The target is an archease domain-containing protein from Nitrososphaerota.

Target sequence: MRLSYRILDHATDAIVEVRAGSLDEAFTAAGRAVAEITLDTGSVKEIEEREITASGEDLHYLLFNWLEEVIYQIITGGFAISRISAKISGDKRTVRASTFGEPIDLERHGFHVEIKAPTFHEMEIDESDGVRLRFLLDL

Starting minibinder sequence: MSEELRKLVEEYEQAAKDFAESLEEAEKQFEEDMKKSKNKDKVFEEFKRQVRRAEIDFVGSLRMIELKLKKIQ

Predicted structure:
């Protein structure tokens, strides 16, 4: 599994690229990118478990809705995520995930940027050789 | 009150105003869509998405204000 991300000019967007062996690993990595861009996950303790469920009519909508839910749990839910375990349904229309972490502590975790939303712009999902994801996050 | 603190209060006031406007817009769109739509479940889903987007924006702004306030203290 490979995950890379970078903040584009003047912090207007972040671009995320994932290469993984499965959709489960790819969605897990995508969610991890959201957490790492938002705050310092290295100091997050895994003392609480929460759940996320998302659905979509196709993989692009599923990824979009998954990312929206991860953003919501962190920003609005006040939850600093250290680890994610995502599982994609057989029909590829549902993701269920466990997230592990603790309430955000601004002093320990920081708060780097506010991710406002994912976008469909330049979103790529390729399953021809493992799974490759590419997507933009609006900051 | 210091200039720094006054600016943070203004940021908070602007964030609250933006949130209220976003909710008002979502409500108006919901009412219009409910009158026209044959798929009411989709209208509710879109309303929820708009409200959740507004919540992300507002709460995110409050966290940034809190960080700035801690630096003053």
């Amino acid at each position: 599994m490979r995950l890379s991300y970078r903040i584009l000019d003047h912090a207007t967007d972040a671009i995320v690229e994932v290469r993984a062996g499965s959709l489960d690993e790819a969605f897990t990595a995508a969610g991890r990118a959201v957490a790492e861009i938002t705050l310092d996950t290295g100091s997050v303790k895994e003392i609480e478990e929460r759940e996320i469920t998302a659905s979509g009519e196709d993989l692009h909508y599923l990824l979009f809705n998954w990312l929206e839910e991860v953003i919501y749990q962190i920003i609005t839910g006040g939850f600093a995520i250290s680890r994610i375990s995502a599982k994609i349904s057989g029909d590829k229309r549902t993701v269920r995930a466990s997230t592990f972490g603790e309430p955000i502590d601004l002093e320990r975790h920081g708060f780097h940027v506010e991710i406002k939303a994912p976008t469909f712009h330049e979103m790529e999902i390729d399953e021809s050789d493992g799974v490759r994801l590419r997507f933009l996050l609006d900051l | 009150m210091s200039e720094e603190l006054r600016k943070l209060v203004e940021e908070y006031e602007q964030a609250a105003k933006d949130f209220a406007e976003s909710l008002e817009e979502a409500e108006k769109q919901f009412e219009e869509d409910m009158k026209k739509s044959k798929n009411k479940d989709k209208v509710f889903e879109e309303f929820k998405r708009q409200v959740r987007r507004a919540e992300i924006d507002f709460v995110g702004s409050l966290r940034m204000i809190e960080l700035k306030l801690k630096k003053i203290q």

Nothing here has been tested in the laboratory: the structures and the effects on binding all come from a model's predictions.

Trial 1 makes the mutations R52L, E55T and K70R on the binder's second helix. R52 forms a salt bridge with the target's E69 and rests against Y72, both on a target helix. E55 hydrogen-bonds to the same tyrosine, and K70 only grazes the target's L106. By the model, the variant is far less likely to bind, and the starting sequence remains the working design. No reliable complex emerges, so there are no new contacts to read. Leucine cannot form a salt bridge and threonine may be too short to reach the tyrosine, but the three mutations cannot be judged separately.

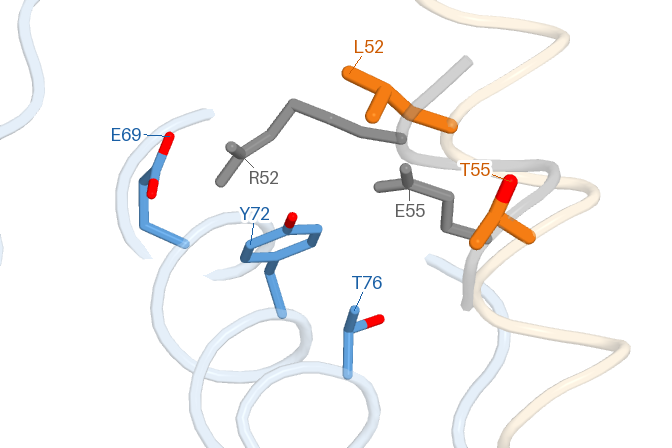
R52L and E55T beside the target's E69, Y72 and T76, with old side chains in gray, new ones in orange and target residues in blue. These views use one predicted model apiece and draw its polar contacts as dashes; the description keeps to bonds found in a majority of the models.

Trial 2 combines R53H and D57R. The binder's R53 pairs with the target's E68 and touches A117 on a strand, while the binder's D57 sits near a like charge, E114 in a target loop. Predicted affinity falls, and the pair is dropped. H53 keeps the contact with the target's A117 and hydrogen-bonds to the backbone of K116, but loses the salt bridge. R57 lies against that same lysine, and the binder's R49 gains contact with the target's F64. One possible explanation is that position 57 has traded one repulsion for another, this time between positive charges.

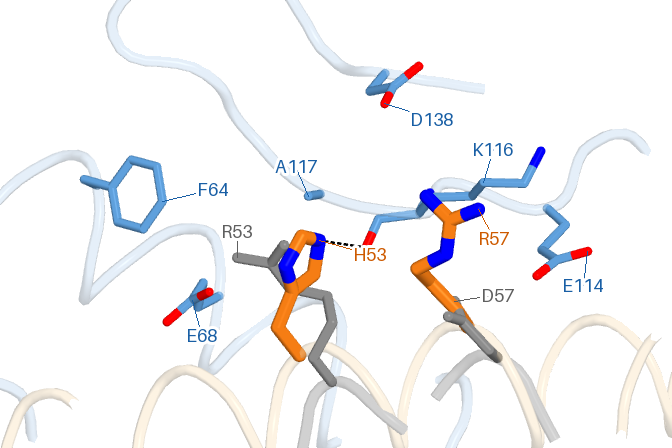
R53H and D57R with the target's F64, E68, E114, K116 and A117.

Trial 3 pairs R49A with E66F. R49 hydrogen-bonds to the target's N65 and lies along E68, with which it forms a salt bridge. E66, farther along the binder helix, leans on the target's L106. The combination is computed to be highly unfavorable and is set aside. The model cannot place this binder with any certainty. Alanine removes most of the side chain that covered the target's E68, and phenylalanine may be too bulky beside L106, so either could be responsible.

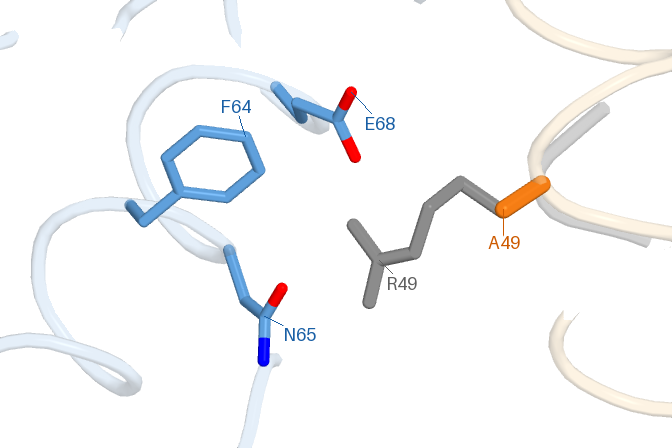
R49A with the target's F64, N65 and E68.

Trial 4 tests I56N alone. The binder's I56 nestles against I71, Y72 and I75 on the target helix. The mutation is predicted to be tolerated, with no clear gain, and the working design keeps isoleucine. N56 still meets the target's Y72 and I75, gives up I71, and hydrogen-bonds to both the side chain and the backbone of T76. Putting an amide against a nonpolar patch usually carries a cost, which these hydrogen bonds seem roughly to repay.

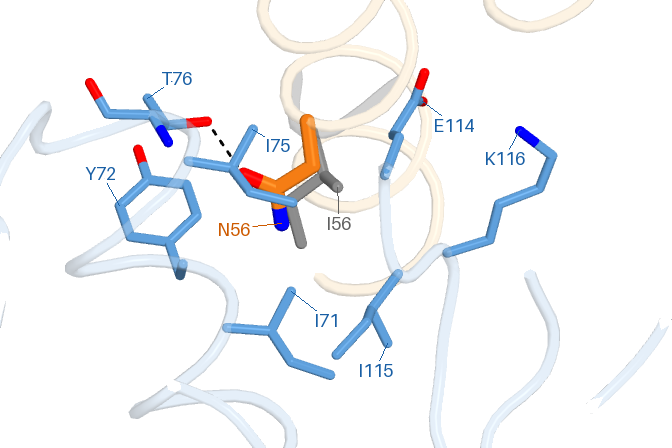
I56N with the target's I71, Y72, I75 and T76.

Trial 5 introduces R49S and R52A, replacing the arginines that pair with the target's E68 and E69 and also touch N65 and Y72, respectively. Predicted affinity drops sharply, and neither mutation is kept. The variant has no dependable binding position in the model. Both replacements are small and uncharged, so the likely cause is the combined loss of surface coverage and of positive charge opposite an acidic stretch of the target.

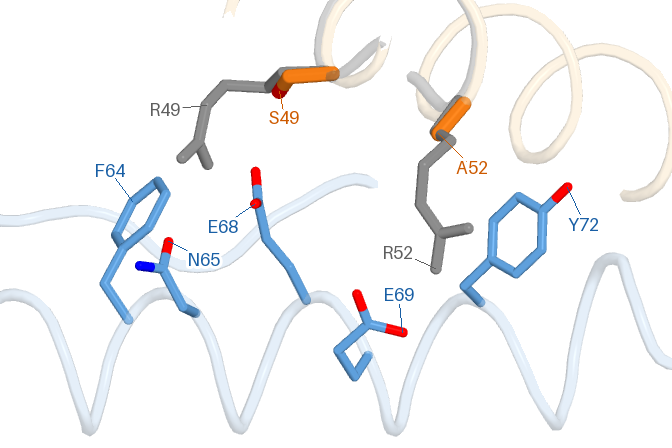
R49S and R52A, overlaid on the working design's pose, with the target's N65, E68, E69 and Y72.

In trial 6, M64Y replaces a binder methionine that touches F111 in a target loop. The model finds the variant about as likely to bind as before, so methionine stays. Y64 keeps the contact with the target's F111, reaches V113 and hydrogen-bonds to the backbone of H112. These additions bring no evident benefit, perhaps because the position lies at the rim of the interface, where water competes for hydrogen bonds.

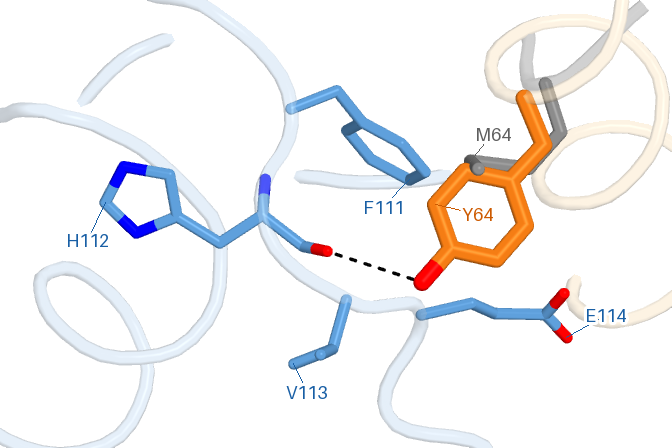
M64Y with the target's F111, H112 and V113.

Trial 7 makes L67V near the end of the binder helix, where leucine contacts the target's L106 and F111. Predicted affinity rises, and V67 enters the working design. Valine holds on to the target's L106 but no longer meets F111. Elsewhere, the binder's K70 settles against L106, and R53 loses its salt bridge to the target's E68. The contacts do not readily explain the gain, though a shorter side chain may let the helix sit a little differently in this sequence.

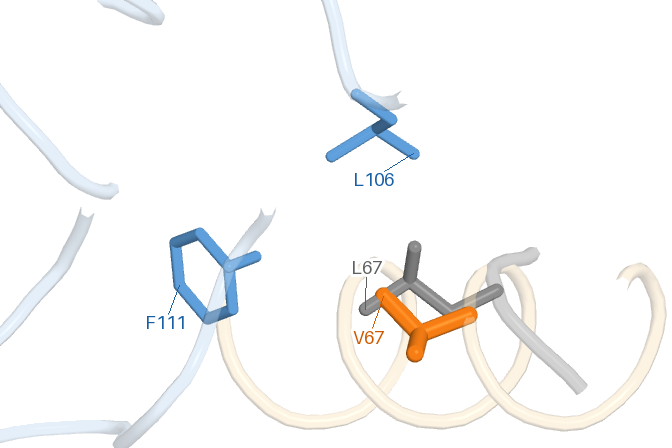
L67V with the target's L106 and F111.

Trial 8 changes the same position with V67T, starting from the valine that rests on the target's L106. The mutation is predicted to be damaging, and valine is retained. T67 makes only glancing contact with the target's L106 and F111. Threonine has nearly the shape of valine, with a hydroxyl in place of a methyl group, so the comparison suggests that this spot prefers a nonpolar surface.

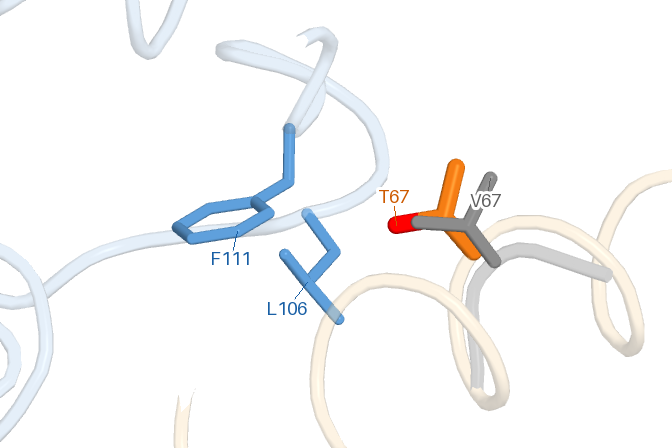
V67T with the target's L106 and F111.

Trial 9 tests R63Q. The binder's R63 lies against the target's F111 and donates a hydrogen bond to the backbone of I75. This variant is much less likely to bind, by the model, and is discarded. No trustworthy arrangement of the two chains is found. Glutamine is shorter than arginine and has a polar tip, so it may be unable either to reach the target backbone or to offer enough nonpolar surface to the phenylalanine.

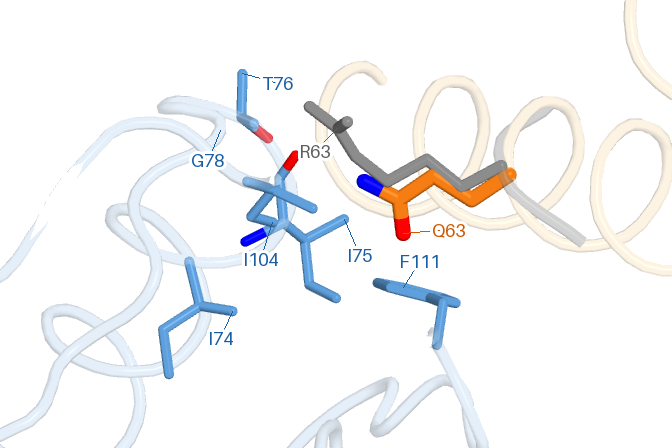
R63Q, overlaid on the working design's pose, with the target's I75, I104 and F111.

Trial 10 puts R63M in place of the same arginine, with its contacts to the target's F111 and the I75 backbone. The change is computed to be favorable, and M63 joins V67 in the working design. Methionine gives up the hydrogen bond and fits against both I75 and F111 of the target, while the binder's K70 slips away from L106. The hydrogen bond therefore appears dispensable. Taken with the glutamine result, this suggests that the site rewards a long stretch of nonpolar side chain, which arginine supplies in part and methionine supplies without a charge.

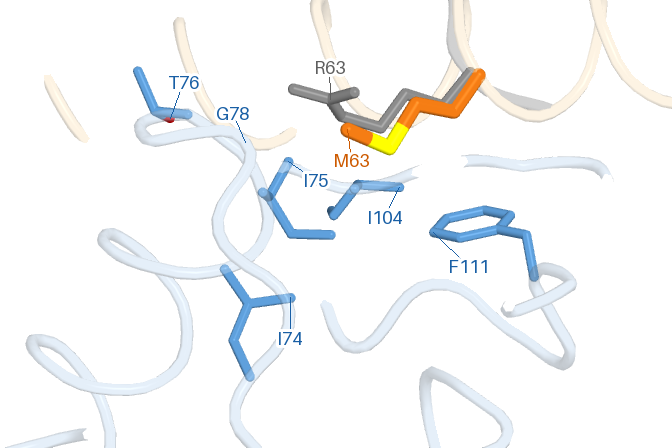
R63M with the target's I75, I104 and F111.

Trial 11 combines E55Y and K70Q. E55 hydrogen-bonds to the target's Y72, and in the current working design K70 lies against the target's E107 and forms a salt bridge with it. Predicted affinity falls steeply, so both original residues stay. Y55 touches the target's T76 and makes no hydrogen bond to Y72, while Q70 merely brushes L106 and E107. The binder's D57 picks up contact with the target's K116. Losing polar anchors at well-separated points on the helix plausibly accounts for the fall, though the share of each is unknown.

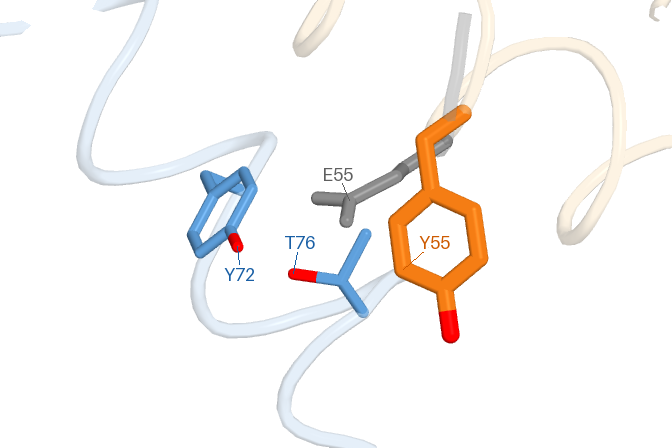
E55Y with the target's Y72 and T76.

Trial 12 returns to I56N, now alongside M63 and V67, with the isoleucine still touching the target's I71, Y72 and I75. Predicted affinity is essentially unchanged, and the mutation is not adopted. N56 again exchanges the contact with the target's I71 for hydrogen bonds to T76. Nearby, the binder's V59, M63 and V67 make closer contact with the target's T76, I104 and L106, respectively. As in trial 4, the gains and losses appear to balance.

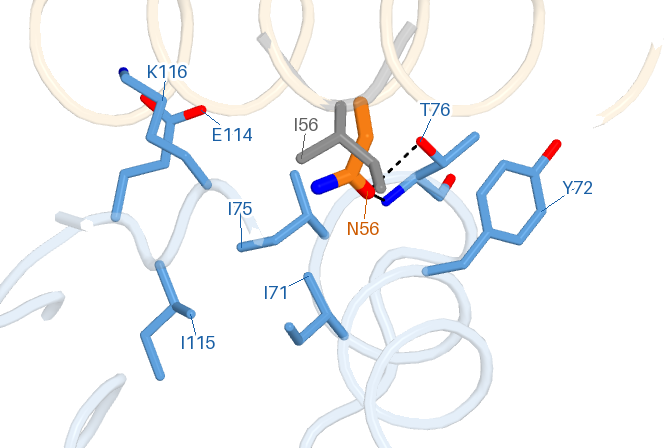
I56N with the target's I71, Y72, I75 and T76.

Trial 13 brings together R53Y, G60A and M64N. At this stage the binder's R53 touches only the target's A117, G60 barely reaches I75, F111 and E114, and M64 rests on F111. The set is predicted to be advantageous, and all three pass into the working design. Y53 hydrogen-bonds to the target's E68 and lays its ring against E68, K116 and A117. A60 meets the target's F111 and E114, N64 preserves the F111 contact, and the binder's M63 now reaches L106. The tyrosine may help by spanning the target's helix and strand, and alanine by filling a small gap while favoring a helix more than glycine does. No variant isolates either effect, or that of N64.

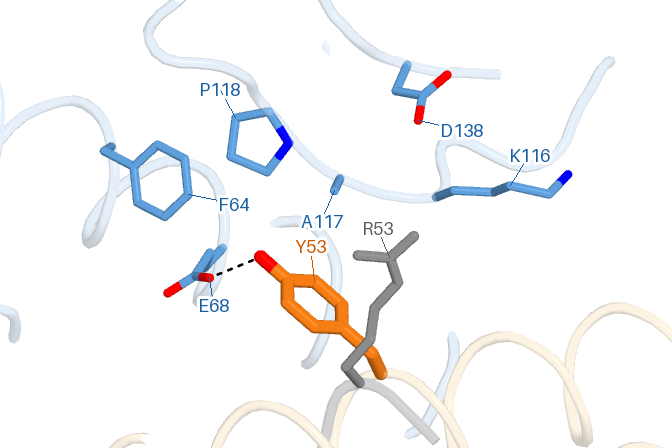
R53Y with the target's E68, K116 and A117.

Trial 14 pairs I56N with V67L, which restores the starting residue at position 67. Beforehand, I56 touches the target's I71, Y72 and I75, and V67 touches L106. By the model, this variant is more likely to bind, and it becomes the working design. N56 stays against the target's Y72 and I75 and hydrogen-bonds to the side chain and backbone of T76, with its own backbone now taking part too. L67 contacts the target's L106, as valine did. Asparagine alone was neutral twice and valine earlier outperformed leucine, so the gain probably depends on the pairing or on the mutations accumulated around these positions.

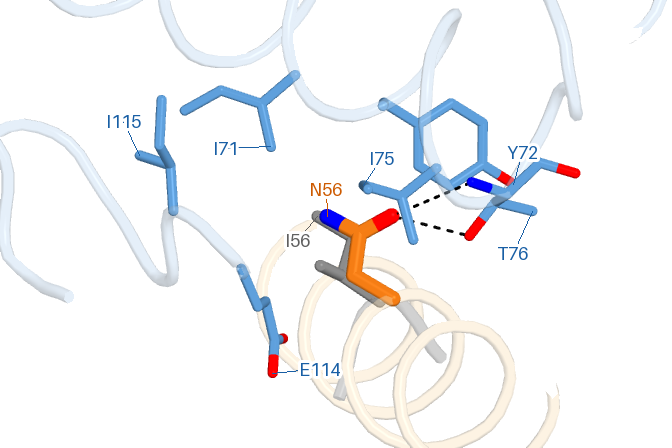
I56N with the target's I71, Y72, I75 and T76.

Trial 15 makes V59F, A60L and L67A. V59 sits against the target's I75 and T76, A60 against F111 and E114, and L67 against L106. The model predicts severe damage to binding, and the working design stands. F59 touches the target's T76 but not I75, L60 keeps alanine's partners, and A67 scarcely reaches L106. The binder also loses the hydrogen bond from N56 to the T76 backbone, the contact of N64 with F111 and that of E66 with L106. Such scattered losses suggest that the larger residues prop the helix away from the target, while the smaller one leaves a gap near its end.

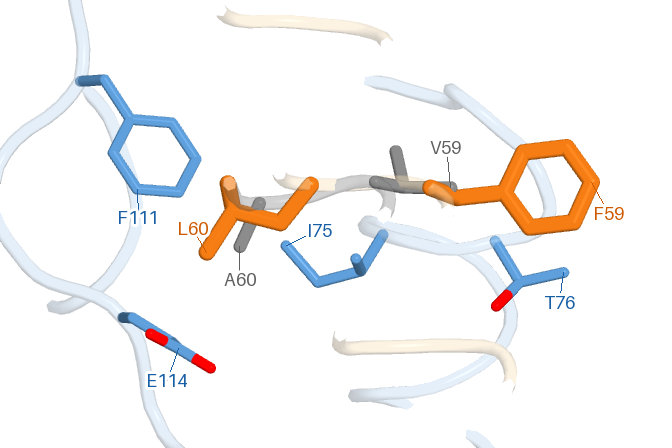
V59F and A60L with the target's I75, T76, F111 and E114.

Trial 16 applies R49I, R52A and Y53I. R49 forms a salt bridge with the target's E68, R52 pairs with E69 and leans on Y72, and Y53 hydrogen-bonds to E68 and touches A117. The result is computed to be strongly unfavorable, and none of the three is kept. The model offers no convincing complex. These mutations remove the side-chain partners of both target glutamates, which is a likely cause. Every variant lacking R52 has fared this way, although each also carried other changes.

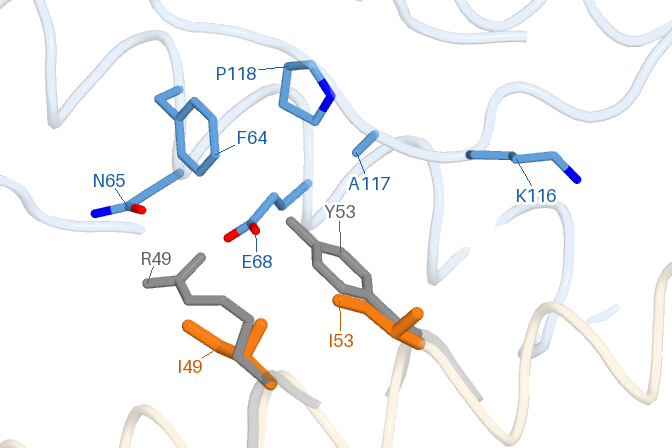
R49I and Y53I, overlaid on the working design's pose, with the target's F64, N65, E68 and A117.

Trial 17 tests E66A, shortening a binder glutamate that lies against the target's L106. Predicted affinity holds about level, and E66 stays. Alanine is left just within reach of that leucine, so the original contact seems to contribute little, perhaps because the binder's M63 and L67 already cover it.

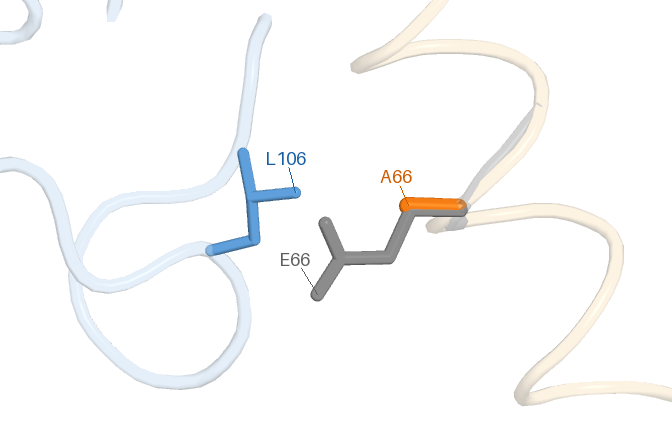
E66A with the target's L106.

Trial 18 makes R49L, replacing the arginine that lies along the target's E68 and pairs with its charge. The model treats the mutation as tolerated but no improvement, so arginine remains. L49 contacts the target's F64 and E68. The binder's R52 takes up a salt bridge to E68, while Y53 loses its hydrogen bond and contact with that residue. A charge at position 49 thus appears optional when R52 can compensate. That backup was missing in trials 5 and 16, while the alanine of trial 3 offered much less surface than leucine and came with E66F.

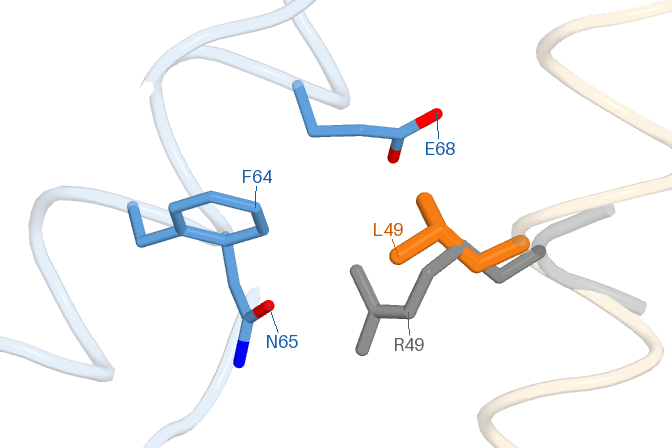
R49L with the target's F64, N65 and E68.

Trial 19 combines A60L and E66L. The binder's A60 touches the target's F111 and E114, and E66 touches L106. The variant is less likely to bind, by the model, and is not taken forward. L60 adds contact with the target's I75, but the binder's M63 loses it. N64 leaves the target's F111 and hydrogen-bonds to E114, the binder's D57 no longer sits close to that glutamate, and L66 stays on L106. Leucine at position 60 seems to crowd its neighbors, which would also fit trial 15, although it is never tested alone.

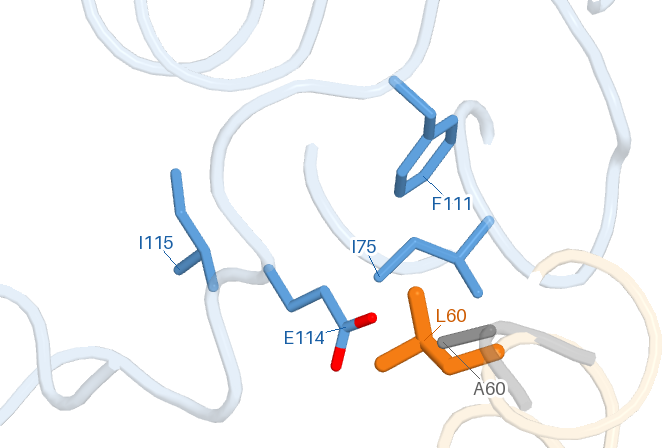
A60L with the target's I75, F111 and E114.

The best design overall comes from trial 14 and carries R53Y, I56N, G60A, R63M and M64N, with position 67 back at leucine. The model rates it far more likely to bind than the starting design and is confident in its interface.

Final sequence: MSEELRKLVEEYEQAAKDFAESLEEAEKQFEEDMKKSKNKDKVFEEFKRQVRYAENDFVASLMNIELKLKKIQ

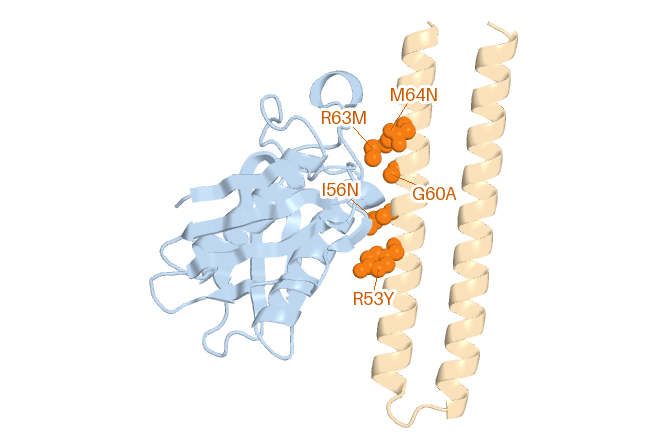
The whole final complex, with the target in pale blue, the binder in pale orange and the side chains that differ from the start as orange spheres.

For this target, the predictions favor a binder helix with a nonpolar center and polar anchors on either side. At one end, they favor arginine at position 52 facing the target's E69, arginine or leucine at 49 over E68, and glutamate at 55 bonded to Y72. The best design adds tyrosine at 53 between the target's E68 and A117, and a salt bridge from its K42 to the target's E57, which no trial probes. At the other end, lysine at 70 pairs with the target's E107.

In the center, around the target's I75, T76, L106 and F111, the predictions favor methionine at 63, valine or leucine at 67, and compact residues such as valine at 59 and alanine at 60. Position 56 accepts isoleucine or an asparagine that hydrogen-bonds to the target's T76. Positions 64 and 66 look more forgiving.

The model's clearest warnings are against glutamine at 63 and threonine at 67, each tested alone. Combined mutations also argue, less directly, against stripping away the partners of the target's E68 and E69, giving up E55 and K70 together, adding bulk at 59 and 60, or placing arginine at 57 beside the target's K116.